# Engineering a nanobody against Enhancer of rudimentary homolog

The target was Enhancer of rudimentary homolog from *Tieghemiomyces parasiticus*.

Target sequence: MGNHTILLVQPKDSSTRTYYDFANVSLMCEAITAMYERRLKKLNPRSEHINYHIDDLRKFIDNFSDISALVFNAQTVSYLPHDREWIKNSIYNHLKRLAQK

Starting nanobody, numbered sequentially along the chain: QVQLQESGGGLVQPGGSLRLSCAASGFTLGNYFMRWYRQAPGEEREFVAFINSIIDEINYADSVKGRFTISRDNGKNTLYLQMNSLKPEDTAVYFCVARSITRPRSWGQGTQVTVSS

Predicted starting complex, target first:
């Protein structure tokens, strides 16, 4: 079973704050990568090819004024906070696991 | 929607070489986790190689390491498997498989490789 995950984002100023929730960390990672892929498609609408490296995705995450995650921990019955670097590492590991499936 | 078509299979003598191609339409191969599988008659499908260009990761089954090379050409939207030093035990139907982060696996139709004298 996964742990309920809340992604907190502020792309620009405080008026852009919002959140998303997911059944687990893997779904959060999938959503962030999908956000980036949609941005690439909008920037290059004529291209049949979207190609990126993990460093490009890390830069995308770094461009948010603020980004963090809250992950439910069943043992403490509480949400544990995680910073931008943890999110980047989670996405890397997610992409690595998907390639092995 | 990704569609995959393998080609390049055939009959080859032991010690020979073949290059398999997998043509993809729809999305670039760079955003797909790409694999080669193979299946001999009466056997289960066997992993051969995968490539994850997003994180620069390539891996091979132990049985093919040093003999097979997986690669891709983004300009032609094509995945390759260079097979050198072929052995009779490499005889199988070879399948290209792709998936993206948000889409289920797509399988090609397969291409037959036969290594026999």
């Amino acid at each position: 079973m996964g742990n309920h995950t809340i992604l907190l984002v502020q792309p620009k100023d405080s008026s852009t704050r919002t959140y998303y929730d997911f059944a687990n960390v893997s779904l959060m990672c999938e959503a962030i990568t999908a956000m980036y892929e949609r941005r690439l498609k909008k920037l290059n609408p004529r291209s049949e090819h979207i190609n990126y490296h993990i460093d490009d995705l890390r830069k995308f995450i770094d461009n948010f004024s603020d980004i963090s995650a809250l992950v439910f921990n069943a043992q403490t019955v509480s949400y544990l906070p995680h910073d931008r670097e943890w999110i980047k590492n989670s996405i890397y590991n997610h992409l690595k696991r998907l390639a092995q499936k | 929607q990704v569609q995959l078509q393998e080609s390049g299979g055939g009959l080859v003598q032991p010690g020979g070489s073949l290059r398999l191609s997998c043509a993809a339409s729809g999305f670039t191969l760079g955003n797909y986790f790409m694999r080669w599988y193979r299946q001999a008659p009466g056997e289960e499908r066997e992993f051969v190689a995968f490539i994850n260009s997003i994180i620069d990761e390539i891996n091979y089954a132990d049985s093919v390491k040093g003999r097979f090379t997986i690669s891709r050409d983004n300009g032609k939207n094509t995945l390759y498997l260079q097979m050198n030093s072929l052995k009779p035990e490499d005889t199988a139907v070879y399948f290209c498989v792709a998936r993206s982060i948000t889409r289920p696996r797509s399988w090609g139709q397969g291409t037959q490789v036969t290594v026999s004298s």

All structures and binding effects described here were computed, not measured.

## CDR2 and the neighbouring loops

The first design made the binder swaps E57→D and R99→K, for a predicted loss against the starting nanobody. E57 had formed a salt bridge with target K96, and R99 had rested against target L98. Both charges were conserved, yet the binder could no longer be placed reliably, suggesting that reach or shape mattered at one or both positions. The starting sequence remained the template, the best design so far and the basis for new swaps.

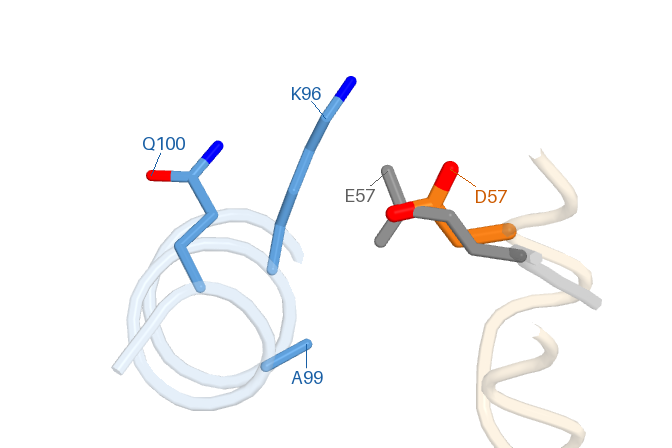
E57→D near target K96, A99 and Q100, with the old side chain in gray, the new one in orange and target residues in blue. The close-ups each come from a single predicted structure, whose polar contacts are dashed; some don't hold up in repeat predictions, and the text doesn't count them.

Pairing G30→F with I55→L left predicted binding about unchanged. G30 had only grazed the target, whereas F30 lay against target E37, L40, I50 and Y52. L55 kept the contacts with target I54, Y92 and K96 and added target L95. Even with new hydrogen bonds nearby, the extra contact brought no clear benefit, and neither swap was kept.

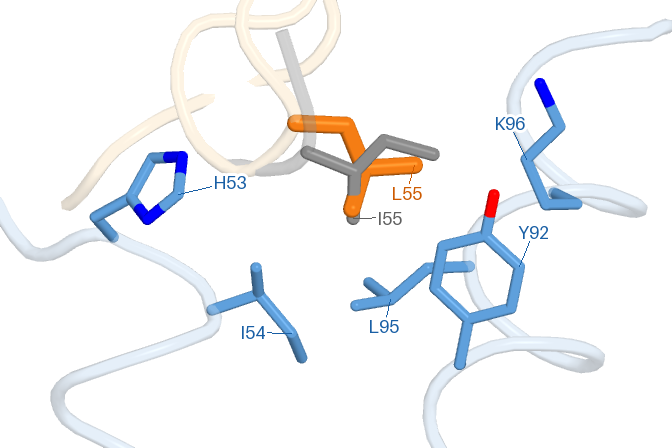
I55→L among target I54, Y92, L95 and K96.

The combination of N52→A, I54→M and T102→F gave a predicted gain. A52 gave up steady contact with target A99, while M54 preserved the backbone pairing with target I54 and lay against target Y52, H53 and L95. Where T102 had made no lasting contact, F102 covered target E30, T33, A34 and E37 on one face of a helix. That coverage may have helped, but the swaps could not be credited separately. All three entered the template.

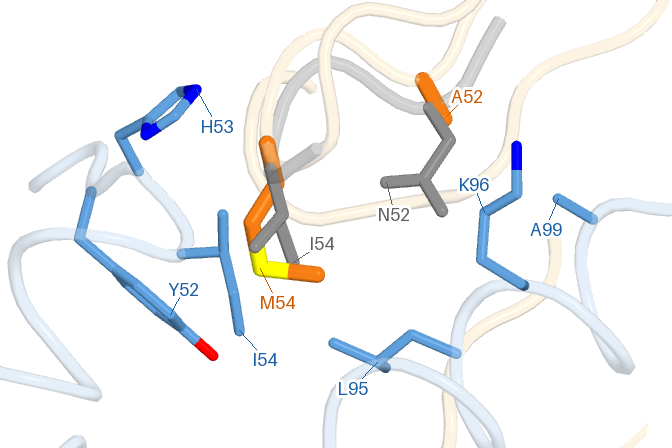
I54→M and N52→A beside target Y52, H53, I54, L95 and A99.

A design carrying M54→I, D56→G and F102→T suffered a large predicted loss. No dependable complex emerged. The swaps removed the ring at binder position 102 and the D56 side chain, which had hydrogen-bonded to target H53. Glycine may also have loosened CDR2. The template stood.

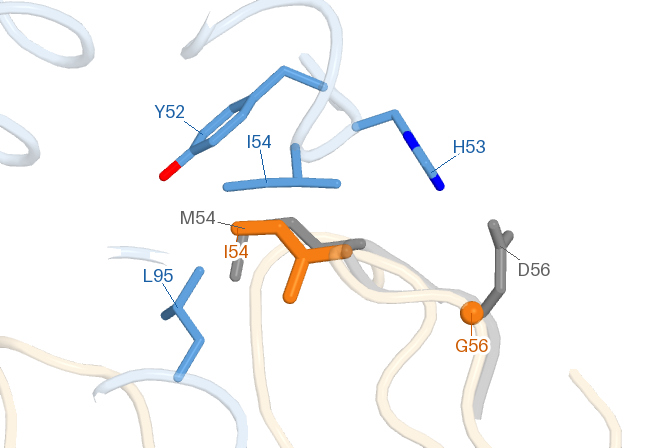
M54→I and D56→G near target Y52, H53, I54 and L95.

With N31→R and F102→D, the prediction was essentially level. N31 had hydrogen-bonded to the backbone of target I50 and Y52. R31 instead formed salt bridges with target E30 and E37, while D102 made no steady contact and the binder shifted position. New charge pairing apparently offset the lost contacts, and the design was not adopted.

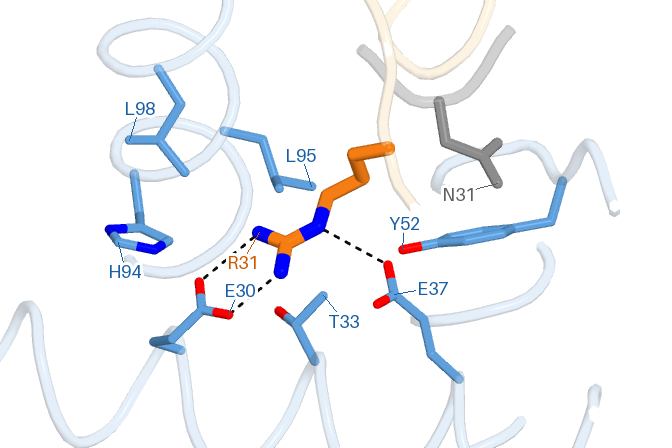
N31→R with target E30, T33, E37, Y52 and L95.

## CDR1, CDR3 and the interface rim

Swapping G30→S and R105→F produced a large predicted loss. In the template, G30 had only brushed target N51, and R105 had barely reached K101, the target's last residue. Such faint contacts did not explain why the design lacked a credible binding arrangement. Both swaps were dropped.

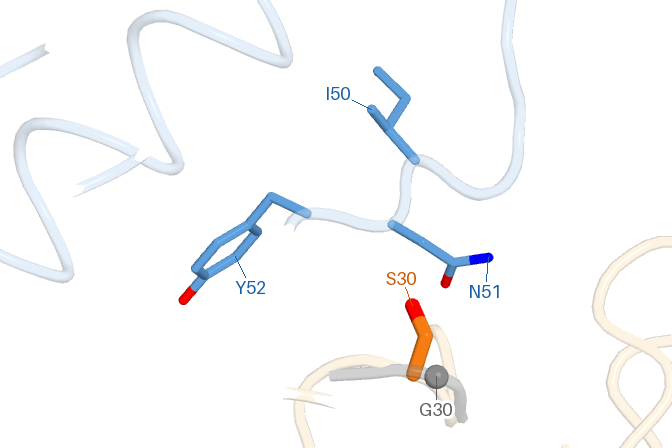
G30→S, laid onto the template's pose, near target I50, N51 and Y52.

D56→V together with R105→M also brought a large predicted loss, leaving the binder's placement uncertain and the template unchanged. Valine could not reproduce the side-chain hydrogen bond from D56 to target H53, and methionine removed a positive charge near the target's C terminus. Either could have been responsible.

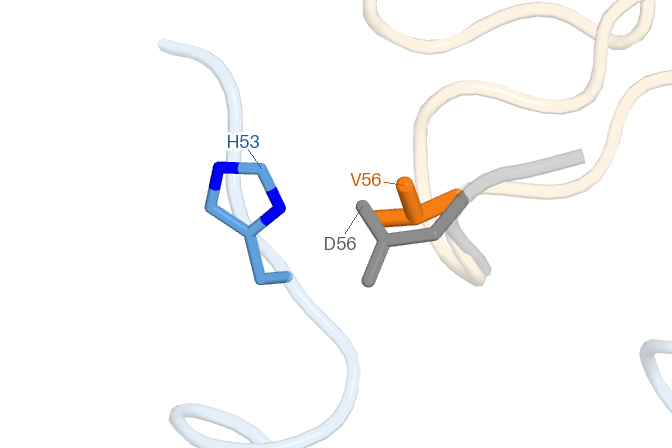
D56→V beside target H53.

Made alone, G30→K caused a large predicted loss and was discarded. No reliable complex was found, and glycine's slight contact with target N51 offered no explanation. Bulk alone seemed an unlikely cause, since phenylalanine had been accommodated here, although in a different sequence background.

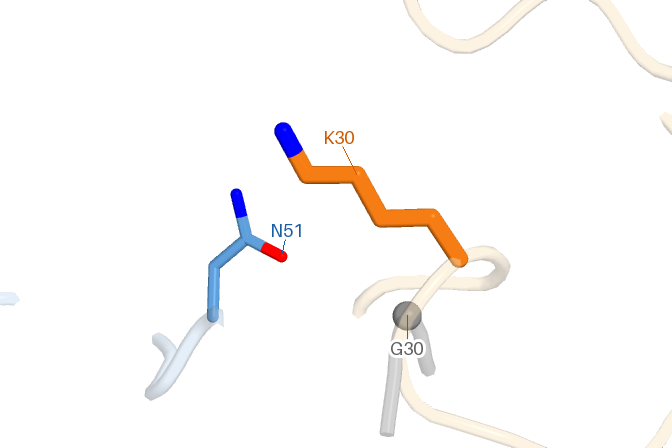
G30→K beside target N51.

The single swap I101→Y led to a large predicted loss. I101 had nestled among target E30, T33, H94, L95 and L98, where two helices met. With tyrosine the binder found no convincing position, perhaps because a long, rigid ring with a polar tip fitted poorly where a compact aliphatic group had sat. The template retained I101.

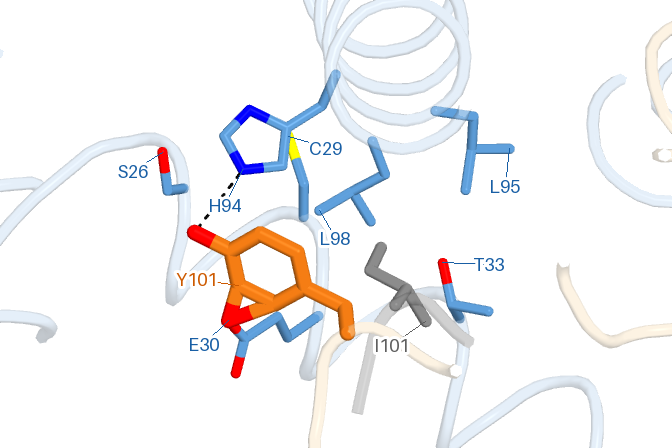
I101→Y among target E30, T33, H94, L95 and L98.

## The target's C-terminal helix

Y32→M and F50→L together yielded a predicted gain and were carried forward. M32 lightly touched target H49, whereas Y32 had had no steady partner, and L50 met target A99 as F50 had. Nearby, binder R35 gained packing against target Q100 and K101, while binder F27 and T28 lost contact with target H49. The smaller side chains may have let the binder settle against the end of the helix, but their separate effects were unknown.

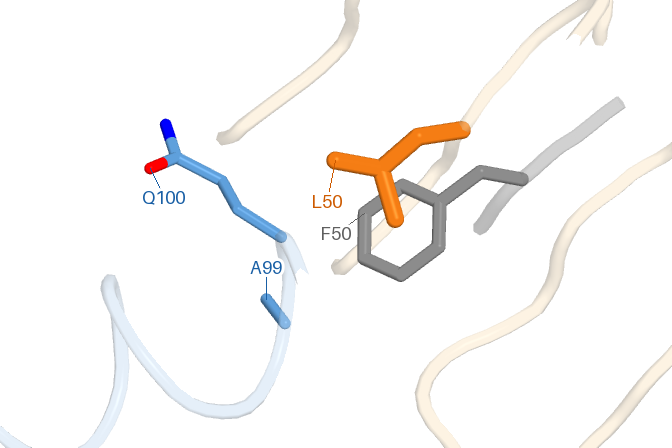
F50→L near target A99 and Q100.

Next, A52→N restored the original asparagine, for a predicted gain. Alanine had scarcely reached target A99. Asparagine packed against it and hydrogen-bonded to the backbone of target L95, which probably outweighed the contacts that binder R35 gave up. This suggested that the earlier triple swap had gained despite N52→A. N52 joined the template.

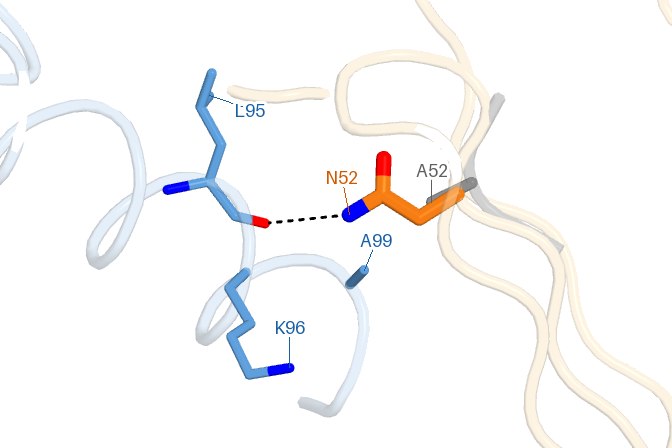
A52→N beside target L95, K96 and A99.

## The target's loop and flanking helices

The design with G30→H and R35→Y showed a predicted loss. H30 lay against target H49 and I50 and paired with the latter's backbone. Y35 bonded to the backbone of target A99, replacing arginine's bonds to the backbone of target Q100 and K101. Arginine, a flexible and positively charged hydrogen-bond donor, plausibly suited the exposed carbonyls at the helix end better, though H30 could also have carried a cost. Neither swap was retained.

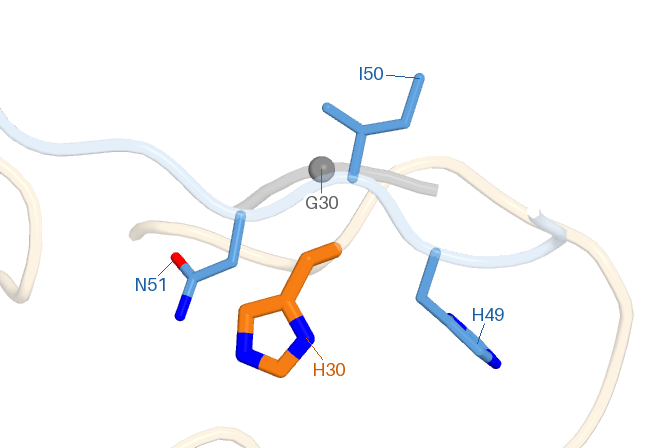
G30→H near target H49, I50 and N51, with the old binder laid onto the new pose.

On its own, M54→I resulted in a predicted loss, so methionine stayed. Isoleucine kept the backbone hydrogen bonds and the packing with target Y52 and L95, and added packing with target I54. In CDR1, contact with target E48 passed from binder L29 to T28. These small differences did not account for the outcome.

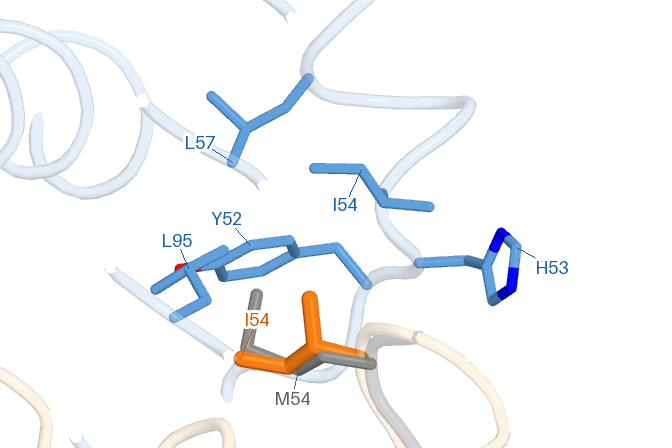
M54→I among target Y52, H53, I54 and L95.

Combining L29→W, F33→L and I55→T gave a large predicted loss, with no trustworthy complex. L29 had touched target K41 and E48, F33 had covered target L98 and A99, and I55 had lain against target I54, Y92 and K96. Crowding by tryptophan or reduced hydrophobic surface at the other two positions could each have contributed. The template was kept.

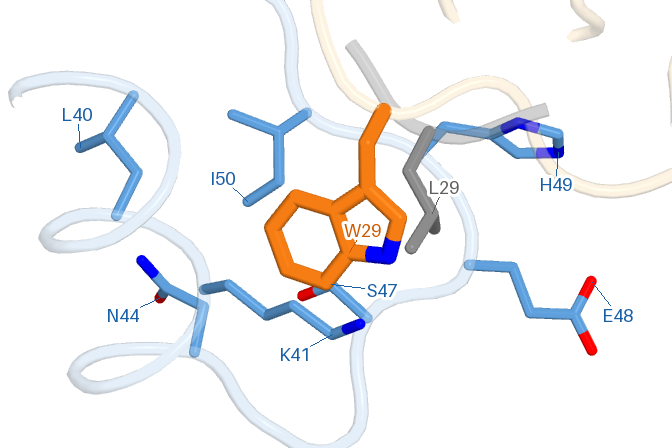
L29→W near target K41, E48, H49 and I50.

For R35→Y with R105→L, the outcome was a large predicted loss, and the design was set aside. The binder could not be positioned with confidence. Both arginines had faced the target's C terminus, R35 bonding to the backbone of target Q100 and K101. Every design lacking either arginine had fared worse, hinting that positive charge was useful there, although neither was ever replaced alone.

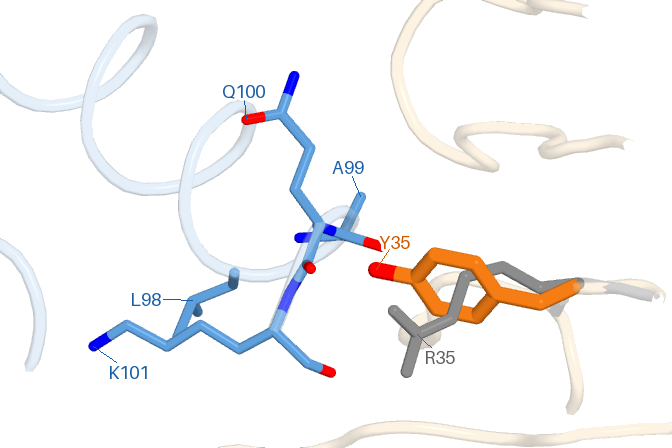
R35→Y, laid onto the template's pose, near target L98, A99, Q100 and K101.

M54→V and E57→Y incurred a large predicted loss and were not adopted. V54 preserved the backbone pairing with target I54 but no longer reached target L95. Y57 still leaned on target K96 but could not form a salt bridge. Binder I101 also lost contact with target L95, so both poorer packing and the missing charge pair were plausible causes.

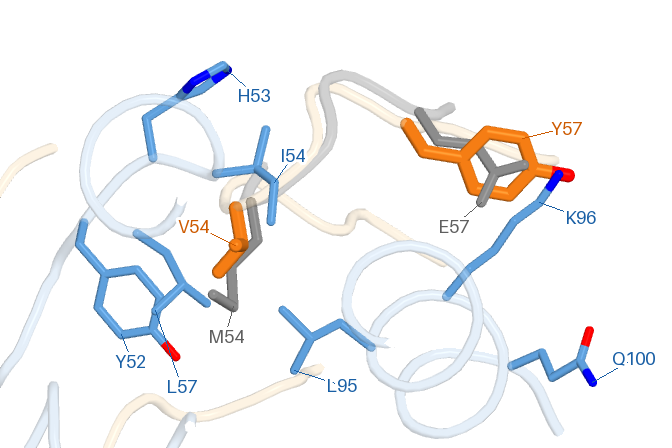
M54→V and E57→Y with target Y52, I54, L95 and K96.

Pairing M54→I with F102→T delivered a predicted gain and a new template. Binder I54 kept the backbone pairing and packed against target Y52 and I54, while T102 touched only target E30. The backbone of binder N31 gained a hydrogen bond to target E37, and binder R35 regained its bond to the backbone of target A99. Because M54→I alone had been a loss on the same template, F102→T made the difference, at least alongside isoleucine, perhaps by letting the loops reseat. The same pair had accompanied D56→G in a large predicted loss, which cast suspicion on that glycine, although binder positions 32, 50 and 52 had also differed.

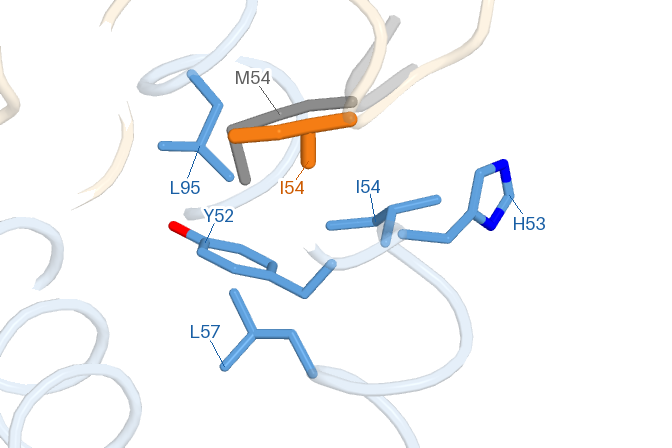
M54→I beside target Y52, H53, I54, L57 and L95.

## The interface as a whole

The best design overall was this last template: QVQLQESGGGLVQPGGSLRLSCAASGFTLGNMFMRWYRQAPGEEREFVALINSIIDEINYADSVKGRFTISRDNGKNTLYLQMNSLKPEDTAVYFCVARSITRPRSWGQGTQVTVSS

It showed a large predicted gain over the starting nanobody, with a confidently modelled interface. Binder positions 52, 54 and 102 had all returned to their original residues, leaving Y32→M and F50→L as the only net swaps.

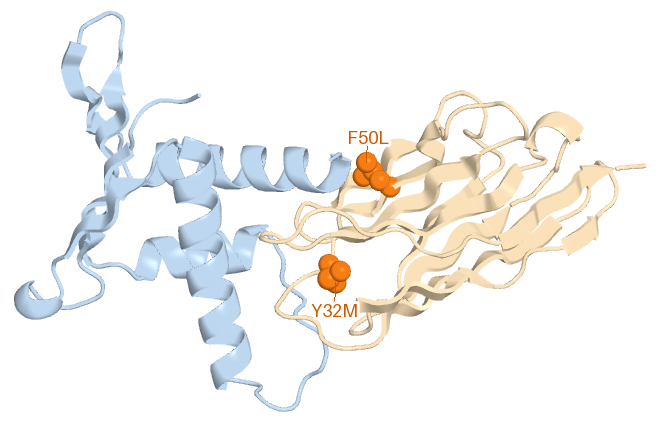
The final complex, with the target in pale blue, the binder in pale orange and side chains that differ from the start as orange spheres.

The predictions favored a binder that covered the target's C-terminal helix with hydrophobic side chains: F33 against target L98 and A99, isoleucine or leucine at 55 against target Y92 and K96, and a compact I101 between target T33 and L98. L50 and M32 were favored as a pair. Binder position 54 paired with the backbone of target I54 and accepted isoleucine or methionine, a choice best judged together with position 102.

Around this core, the predictions favored specific polar partners: N52 for the backbone of target L95, D56 for target H53, E57 for target K96, and R35 for the target's terminal backbone, with R105 nearby. Of these, only N52 was tested alone. The clearest things to avoid were lysine at binder position 30 and tyrosine at 101. Combined swaps also argued against replacing the acidic residues of CDR2 or the arginines facing the target's C terminus, and added contact alone did not ensure a predicted gain.